# Fitting antibody side chains to a BrnT family toxin

How does an antibody cover a surface where oily side chains lie among exposed backbone groups and acidic residues? Burying the first is generally favorable, but burying the others strips away water whose hydrogen bonds need replacing. This site on a bacterial BrnT family toxin poses that problem across its N-terminus, a loop and neighboring strands and helices.

Target sequence: MQLRFEWHEEKAENNLKKHGISFEEAKTVFNDPLSITIPDTQHSDNEERYIDMGRSSQGQLLVVVYTERQANIRIISCRQATKTERKIYEQS

Starting antibody Fv: VH: EVTLKESGPALVKPTQTLTLTCTFSGFLKLEYVREVGWIRQPPGKALEWLANIQISNSKDYNPSLKNRLTISKDTSKNQVVLTMTNMDPVDTATYYCARLHWFLIVVWGQGTMVTVSS VL: DIQMTQSPSSLSASVGDRVTITCLASEDISSNLAWYQQKPGKAPKLLIYAASSLKSGVPSRFSGSGSGTDYTLTISSLQPEDFATYYCQQTYDETITFGGGTKVEIK

Backbone model:
Amino acid sequence: MQLRFEWHEEKAENNLKKHGISFEEAKTVFNDPLSITIPDTQHSDNEERYIDMGRSSQGQLLVVVYTERQANIRIISCRQATKTERKIYEQS
Amino acid sequence: EVTLKESGPALVKPTQTLTLTCTFSGFLKLEYVREVGWIRQPPGKALEWLANIQISNSKDYNPSLKNRLTISKDTSKNQVVLTMTNMDPVDTATYYCARLHWFLIVVWGQGTMVTVSS
Amino acid sequence: DIQMTQSPSSLSASVGDRVTITCLASEDISSNLAWYQQKPGKAPKLLIYAASSLKSGVPSRFSGSGSGTDYTLTISSLQPEDFATYYCQQTYDETITFGGGTKVEIK
Repeated sequence: MQLRFEWHEEKAENNLKKHGISFEEAKTVFNDPLSITIPDTQHSDNEERYIDMGRSSQGQLLVVVYTERQANIRIISCRQATKTERKIYEQS
Repeated sequence: EVTLKESGPALVKPTQTLTLTCTFSGFLKLEYVREVGWIRQPPGKALEWLANIQISNSKDYNPSLKNRLTISKDTSKNQVVLTMTNMDPVDTATYYCARLHWFLIVVWGQGTMVTVSS
Repeated sequence: DIQMTQSPSSLSASVGDRVTITCLASEDISSNLAWYQQKPGKAPKLLIYAASSLKSGVPSRFSGSGSGTDYTLTISSLQPEDFATYYCQQTYDETITFGGGTKVEIK
């Protein structure tokens, strides 16, 4: 599958400072076939927003917030999974 | 390891409509699944993809069967439903539901055999 | 549609043999290629994704290689439980297509 990734560079820099995770690493989560996707229905009045939890190419379990238009993915934020979230991932 | 299961009739008469249900059970809920699809396999023959439904409710259909297929889901019931109209003996096959991730089939159901005959 | 041509359609081999199965795509699929194993009477299971990445729990005797249009599944030392039909699938495009399958039989 050929996904196209985009992001605001200022958001990527802030995310790296705050969470220690680059958006270049975050996009590799989309290659994890075992990732879990959660729709953000509480904040999706006019916007389809999703949360993916999966392993990056560096082996970290990450939580990635993004919007999707066809095969175009806009990354909004990324952080490491919590202990509780990791447990959910490992049970799937 | 199976977290999804197909159900529906084992026998269908020609011209009838087939309705198959895929039920997700256990820890993995349908609401956490990016894609669900249906694949069939005639006895002794190759695999043929039928349809997918994405978490966004976007749908893709095999172009050769597009006008005969409808896929839908009900996340509150953890179910995905495939409807195939105007069944013919050539449609005799094992029908699989599957969990997909960006077109990759990660988990297959056990399959259900559907025979189409008079 | 991306056509997947799989060869051979069948082969006979002995336990311990090295087995090679090929899959050709009608266009460049950029290593978006999966391999599935199907034993008689059972559903297929995922072996390899992204051309060369082994799914967790798959024995290391299975390997995948290739790029562009040409892809290969190799079983380095065939075991009794490996007698099955193998399918490739392109994961590049939303119109999902499979190879015709390769049946691996005991000699």

Every statement about binding here rests on a prediction of the interface, so structures and outcomes alike are computed rather than measured. Numbering is sequential along each chain, and antibody residues are marked VH or VL.

In the starting design, CDR-H3 meets the target's N-terminus and its loop around P33, with help from VL. CDR-H1 and CDR-H2 lie against the target strand running from I36 to P39. Each variant is made from and compared with the reference, the best design so far.

## 1. VL Y92L

What happens if leucine replaces this CDR-L3 tyrosine?

Prediction: Computed binding holds about level. The tyrosine only grazes target M1 and Q2, whereas leucine rests against Q2. That closer fit brings no clear benefit, and the starting design remains the reference.

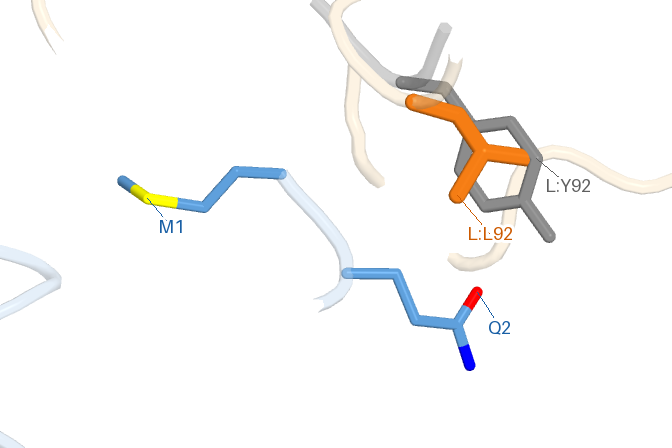
VL Y92L beside target M1 and Q2, with the old side chain in gray, the new one in orange and target residues in blue. Throughout, dashed lines are the polar contacts of just the one model drawn; some don't hold up in repeat predictions, and the text doesn't count them.

## 2. VL Y49K

How does lysine compare with tyrosine at this framework position?

Prediction: The change is expected to reduce affinity. Tyrosine lies against target P33; lysine keeps that contact and adds a hydrogen bond to the backbone of target N31. Aromatic rings pair well with proline, and the new bond probably cannot repay the loss of that flat face. Tyrosine stays.

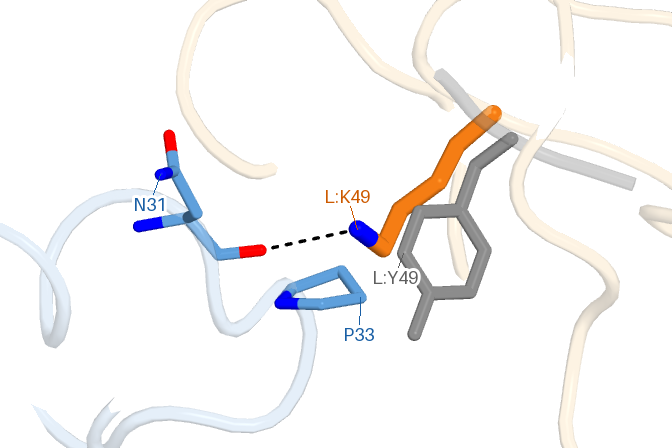
VL Y49K with target N31 and P33.

## 3. VH W102K

What follows when this CDR-H3 tryptophan becomes lysine?

Prediction: Computed binding goes down sharply. Tryptophan covers target M1 and L3, both hydrophobic, and a slender, charged chain is presumably a poor substitute. The variant cannot be placed reliably, so its contacts are unknown, and it is set aside.

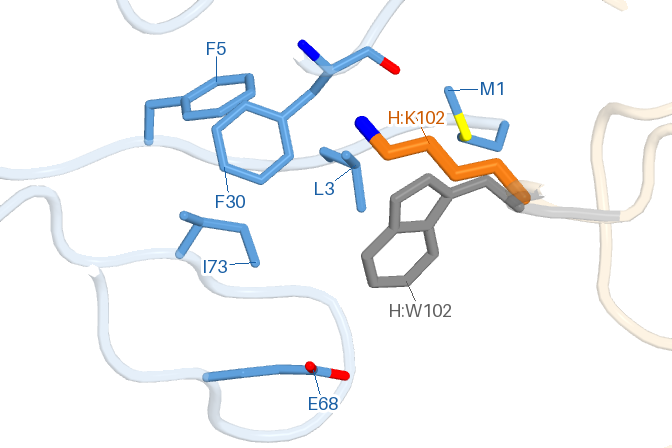
VH W102K laid onto the reference's pose, among target M1, L3, F5, F30, E68 and I73.

## 4. VH H101L

Next door in CDR-H3, what does exchanging histidine for leucine do?

Prediction: It is expected to reduce affinity greatly. Histidine hydrogen-bonds to the backbone of target F30 and D32 while pressing against D32 and P33. The variant yields no trustworthy structure, but a leucine side chain cannot make such bonds, which is a likely cause. Histidine is retained.

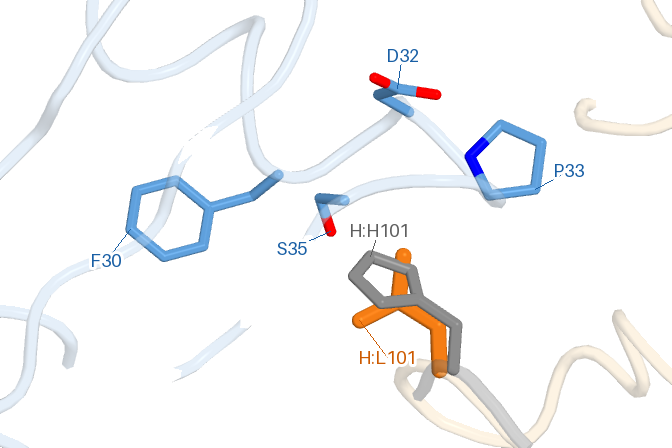
VH H101L near target F30, D32, P33 and S35.

## 5. VH E31S

Does trading this CDR-H1 glutamate for serine matter?

Prediction: Computed binding is essentially unchanged. Either residue merely skims target T37 and P39, so the charge seems to have little to act on. The reference stands.

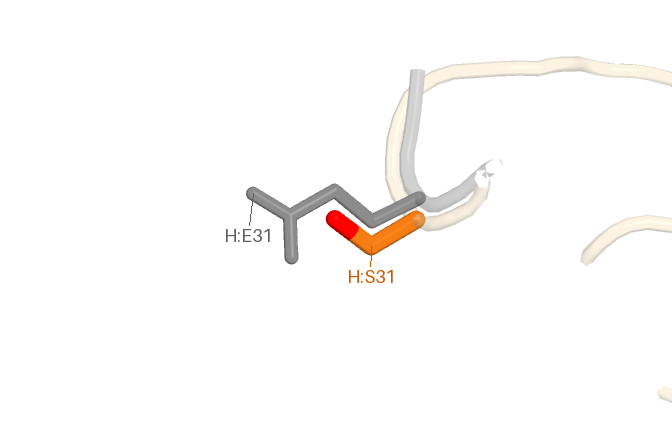
VH E31S, with no target residue close enough to be drawn.

## 6. VL S30R

And if a CDR-L1 serine gives way to a long, positive arginine?

Prediction: Expected affinity stays about the same. Despite its reach, arginine makes only the glancing contact with target Q2 that serine does, and probably remains mostly in water. The change is not kept.

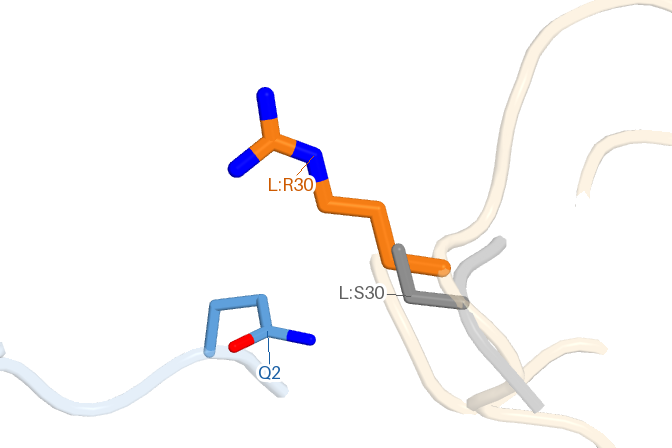
VL S30R beside target Q2.

## 7. VL Y92W

What does a larger ring, tryptophan, do in place of the CDR-L3 tyrosine?

Prediction: There is no clear shift in computed binding. Tryptophan settles against target M1 and Q2, which tyrosine only brushes. As with leucine, more contact does not make a better design, and tyrosine remains.

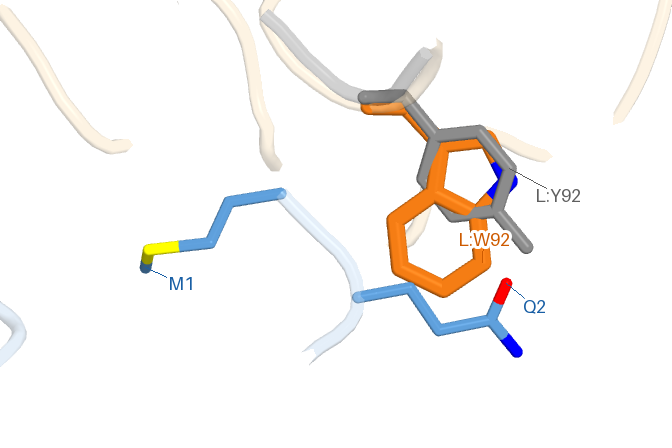
VL Y92W with target M1 and Q2.

## 8. VH L104G

How does the design respond to glycine in place of this CDR-H3 leucine?

Prediction: Computed binding goes down steeply. Leucine sits against target P33, and no dependable arrangement emerges without it. Glycine removes the hydrophobic side chain and may also loosen the loop; either could explain the loss. Leucine stays.

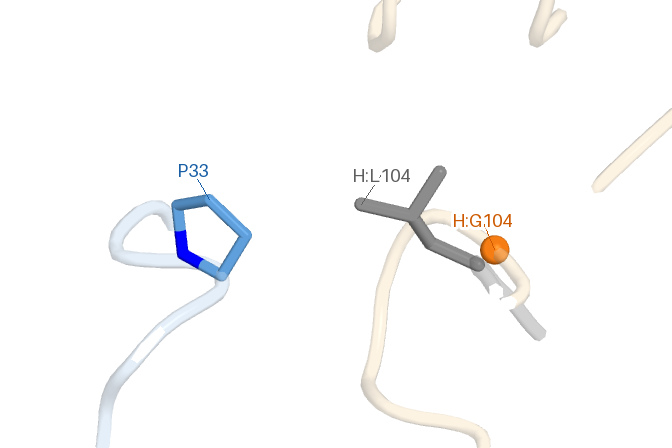
VH L104G next to target P33.

## 9. VH I55T

In CDR-H2, what comes of swapping isoleucine for threonine?

Prediction: The swap is expected to reduce affinity. Isoleucine fits against target T37, P39 and Y50. Threonine is similarly branched but shorter and more polar, so it plausibly covers this patch less well, although the variant's placement is uncertain. The reference keeps isoleucine.

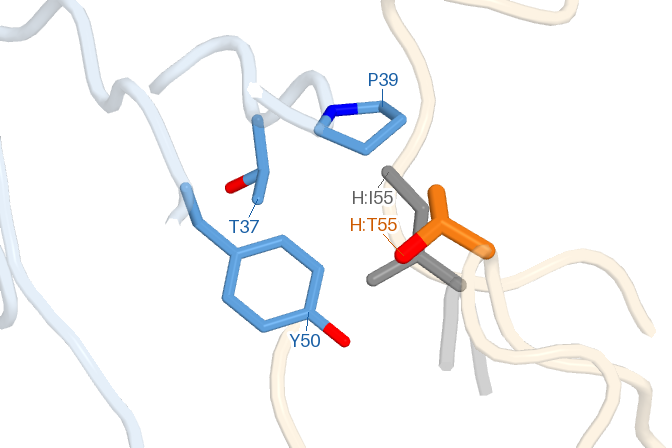
VH I55T among target T37, P39 and Y50.

## 10. VH V106L

Suppose this CDR-H3 valine becomes leucine: which way does the design move?

Prediction: Computed binding goes down. Valine contacts target P33, while the leucine variant has no reliable modelled position. Both are hydrophobic, so the extra length or different branching is the likelier difficulty. The variant is dropped.

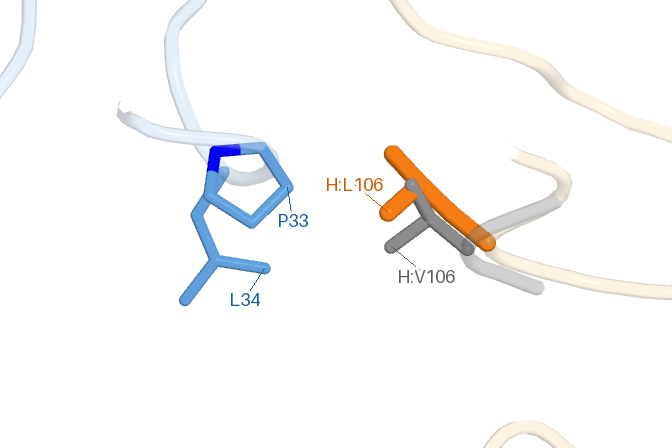
VH V106L near target P33 and L34.

## 11. VL K55F

What happens when phenylalanine replaces this CDR-L2 lysine?

Prediction: Computed binding goes up by a large margin. Lysine has no lasting contact with the target, whereas phenylalanine lies against target P33 and L34. Covering these nonpolar side chains with a ring probably supplies the gain. Elsewhere, VL N32 acquires a hydrogen bond to target Q2. This variant becomes the reference.

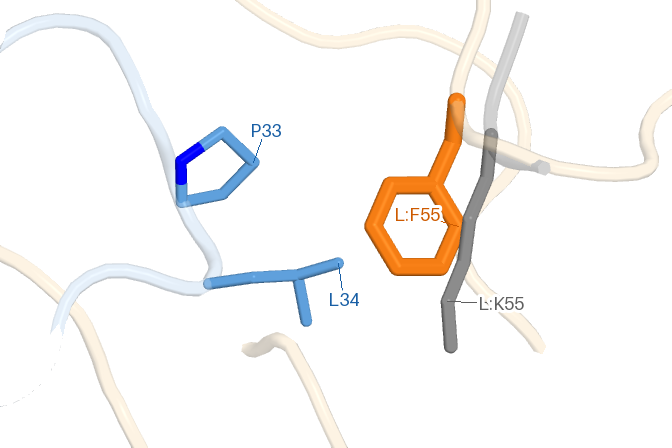
VL K55F with target P33 and L34.

## 12. VL Y92M

With VL F55 in place, how does flexible methionine compare with the CDR-L3 tyrosine?

Prediction: The two are about equal in computed binding. Tyrosine now rests on target Q2, and methionine does likewise. The hydrogen bond from VL N32 to target Q2 disappears without evident cost, suggesting that it contributes little. The reference is unchanged.

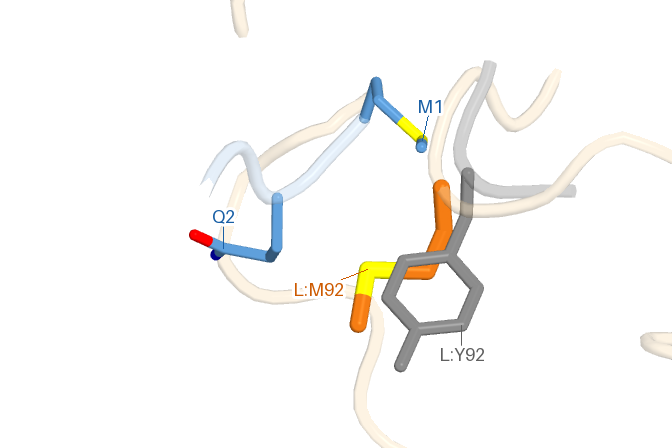
VL Y92M beside target M1 and Q2.

## 13. VL Y92W

How does tryptophan fare at the same position in this newer reference?

Prediction: Expected affinity again holds steady. Tryptophan extends tyrosine's contact with target Q2 to include M1. Meanwhile, hydrogen bonds from VH H101 to target S35 and from VL N32 to target Q2 lapse, as does contact between VH W102 and target E68. Gains and losses may cancel, or all may be minor. Tyrosine stays.

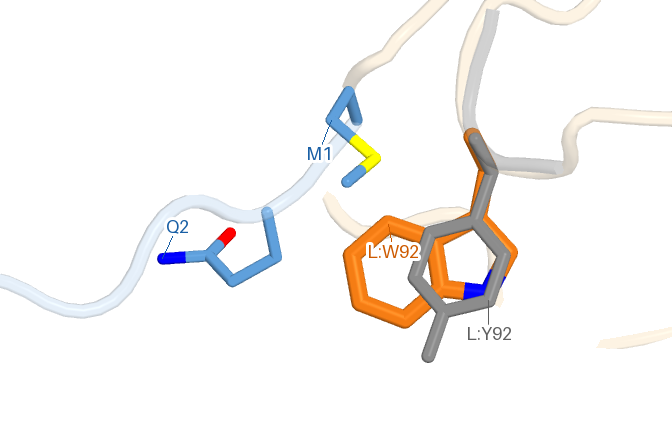
VL Y92W near target M1 and Q2.

## 14. VH V106E

What does a negative glutamate do in place of the CDR-H3 valine?

Prediction: This change is expected to reduce affinity severely. Valine sits against target P33, but glutamate scarcely reaches P33 or L34. The backbone hydrogen bond between VH Y32 and target T37 is lost, along with the bond from VH R99 to the target S35 backbone and the contact of VH W102 with target E68. VH Y32 does gain contact with target P39. A larger, charged group beside this nonpolar patch seems to unsettle the wider interface, and it is not kept.

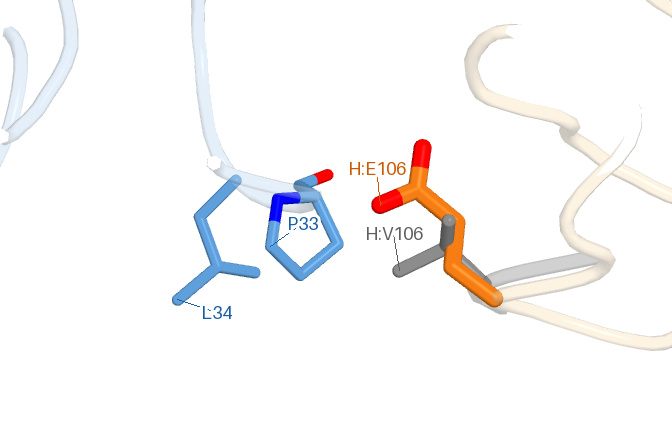
VH V106E with target P33 and L34.

## 15. VH V106A

And if that valine becomes alanine?

Prediction: Computed binding goes up. Alanine still touches target P33. VH R99 now lies against target L34 and hydrogen-bonds to its backbone, and VH L104 recovers the contact with target P33 seen in the starting design. A smaller side chain may let its neighbors approach the loop, which would also fit the results for leucine and glutamate. The new reference carries VH V106A with VL K55F.

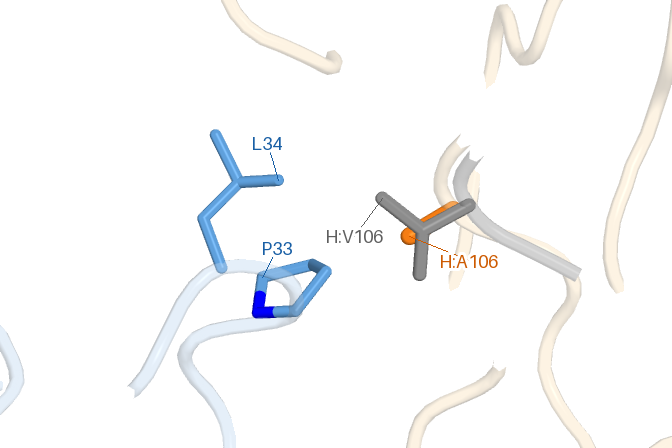
VH V106A beside target P33 and L34.

## 16. VH W102Y

How does tyrosine compare with the CDR-H3 tryptophan?

Prediction: Tyrosine is expected to enhance affinity. In the reference, tryptophan contacts target M1, L3, E68 and I73. Tyrosine keeps M1 and L3, exchanges I73 for F30, and hydrogen-bonds to E68. It appears to suit a mixed pocket, offering a ring to the hydrophobic residues and a hydroxyl to the carboxylate. The change joins the reference.

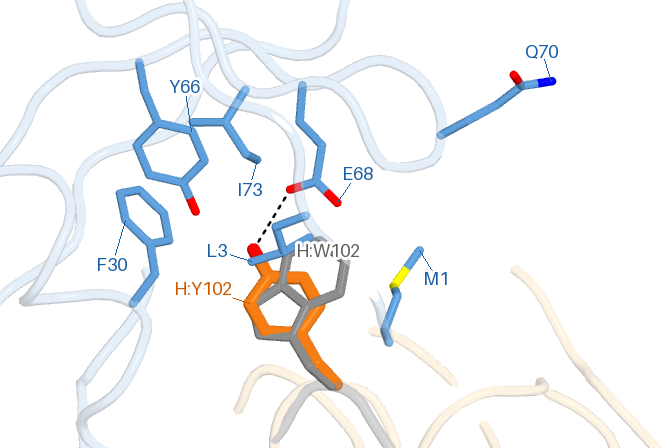
VH W102Y among target M1, L3, F30, Y66, E68, Q70 and I73.

## 17. VL T91L

What results from replacing this CDR-L3 threonine with leucine?

Prediction: Computed binding goes down. Both residues make the same backbone-to-backbone hydrogen bond with target M1. Farther away, VH E1 gains a backbone hydrogen bond with target Q91, VH V2 meets target S92, and VH L28 replaces VH Y32 against target I36. These contacts do not readily explain the decline. Threonine is retained.

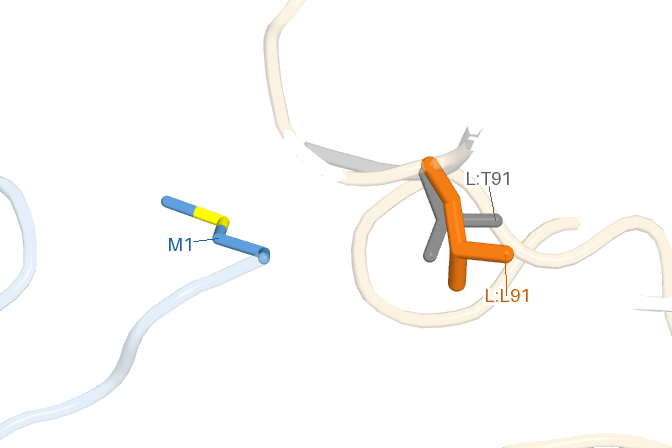
VL T91L next to target M1.

## 18. VH Y102K

What happens if lysine takes over from the new CDR-H3 tyrosine?

Prediction: Lysine is expected to reduce affinity greatly. It still lies along target M1 and L3 and hydrogen-bonds to the target F30 backbone, but tyrosine's packing against F30 and its bond to target E68 are gone. No salt bridge to E68 takes their place. Lysine fares badly against both tryptophan and tyrosine, suggesting that this pocket favors a ring. Tyrosine stays.

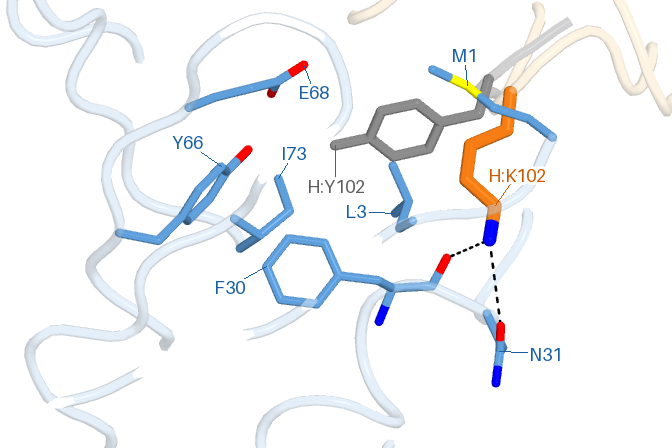
VH Y102K among target M1, L3, F30, N31, Y66, E68 and I73.

## What does this target want from a binder?

The best design combines VL K55F, VH V106A and VH W102Y. Its computed binding is far above that of the starting design, and its interface is predicted with confidence.

Final sequence: VH: EVTLKESGPALVKPTQTLTLTCTFSGFLKLEYVREVGWIRQPPGKALEWLANIQISNSKDYNPSLKNRLTISKDTSKNQVVLTMTNMDPVDTATYYCARLHYFLIAVWGQGTMVTVSS VL: DIQMTQSPSSLSASVGDRVTITCLASEDISSNLAWYQQKPGKAPKLLIYAASSLFSGVPSRFSGSGSGTDYTLTISSLQPEDFATYYCQQTYDETITFGGGTKVEIK

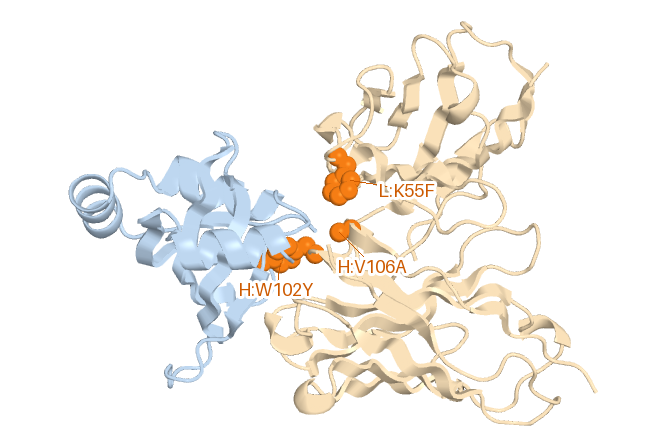
The whole final complex, with the target in pale blue, the antibody in pale orange and side chains that differ from the start as orange spheres.

The predictions favor a close, largely nonpolar enclosure for target P33 and L34: aromatic rings at VL 49 and VL 55, leucine at VH 104 and a small alanine at VH 106. The target backbone in and beside this loop finds polar partners in VH H101 and VH R99, though only the histidine is tested.

At VH 102 they favor an aromatic residue against target M1 and L3, preferably tyrosine, which also bonds to target E68. At VH 55 they prefer hydrophobic isoleucine over target T37, P39 and Y50. The backbone bond from VH Y32 to target T37 and the salt bridge from VH R34 to target E68 also feature in the model, but no variant isolates their worth.

The predictions argue against lysine at VL 49, VL 55 or VH 102, added bulk or negative charge at VH 106, glycine at VH 104, threonine at VH 55, and leucine at VH 101 or VL 91. The changes tried at VH 31, VL 30 and VL 92 make little difference. Overall, they favor covering the target's hydrophobic patches without crowding, while leaving its polar groups with hydrogen-bond partners.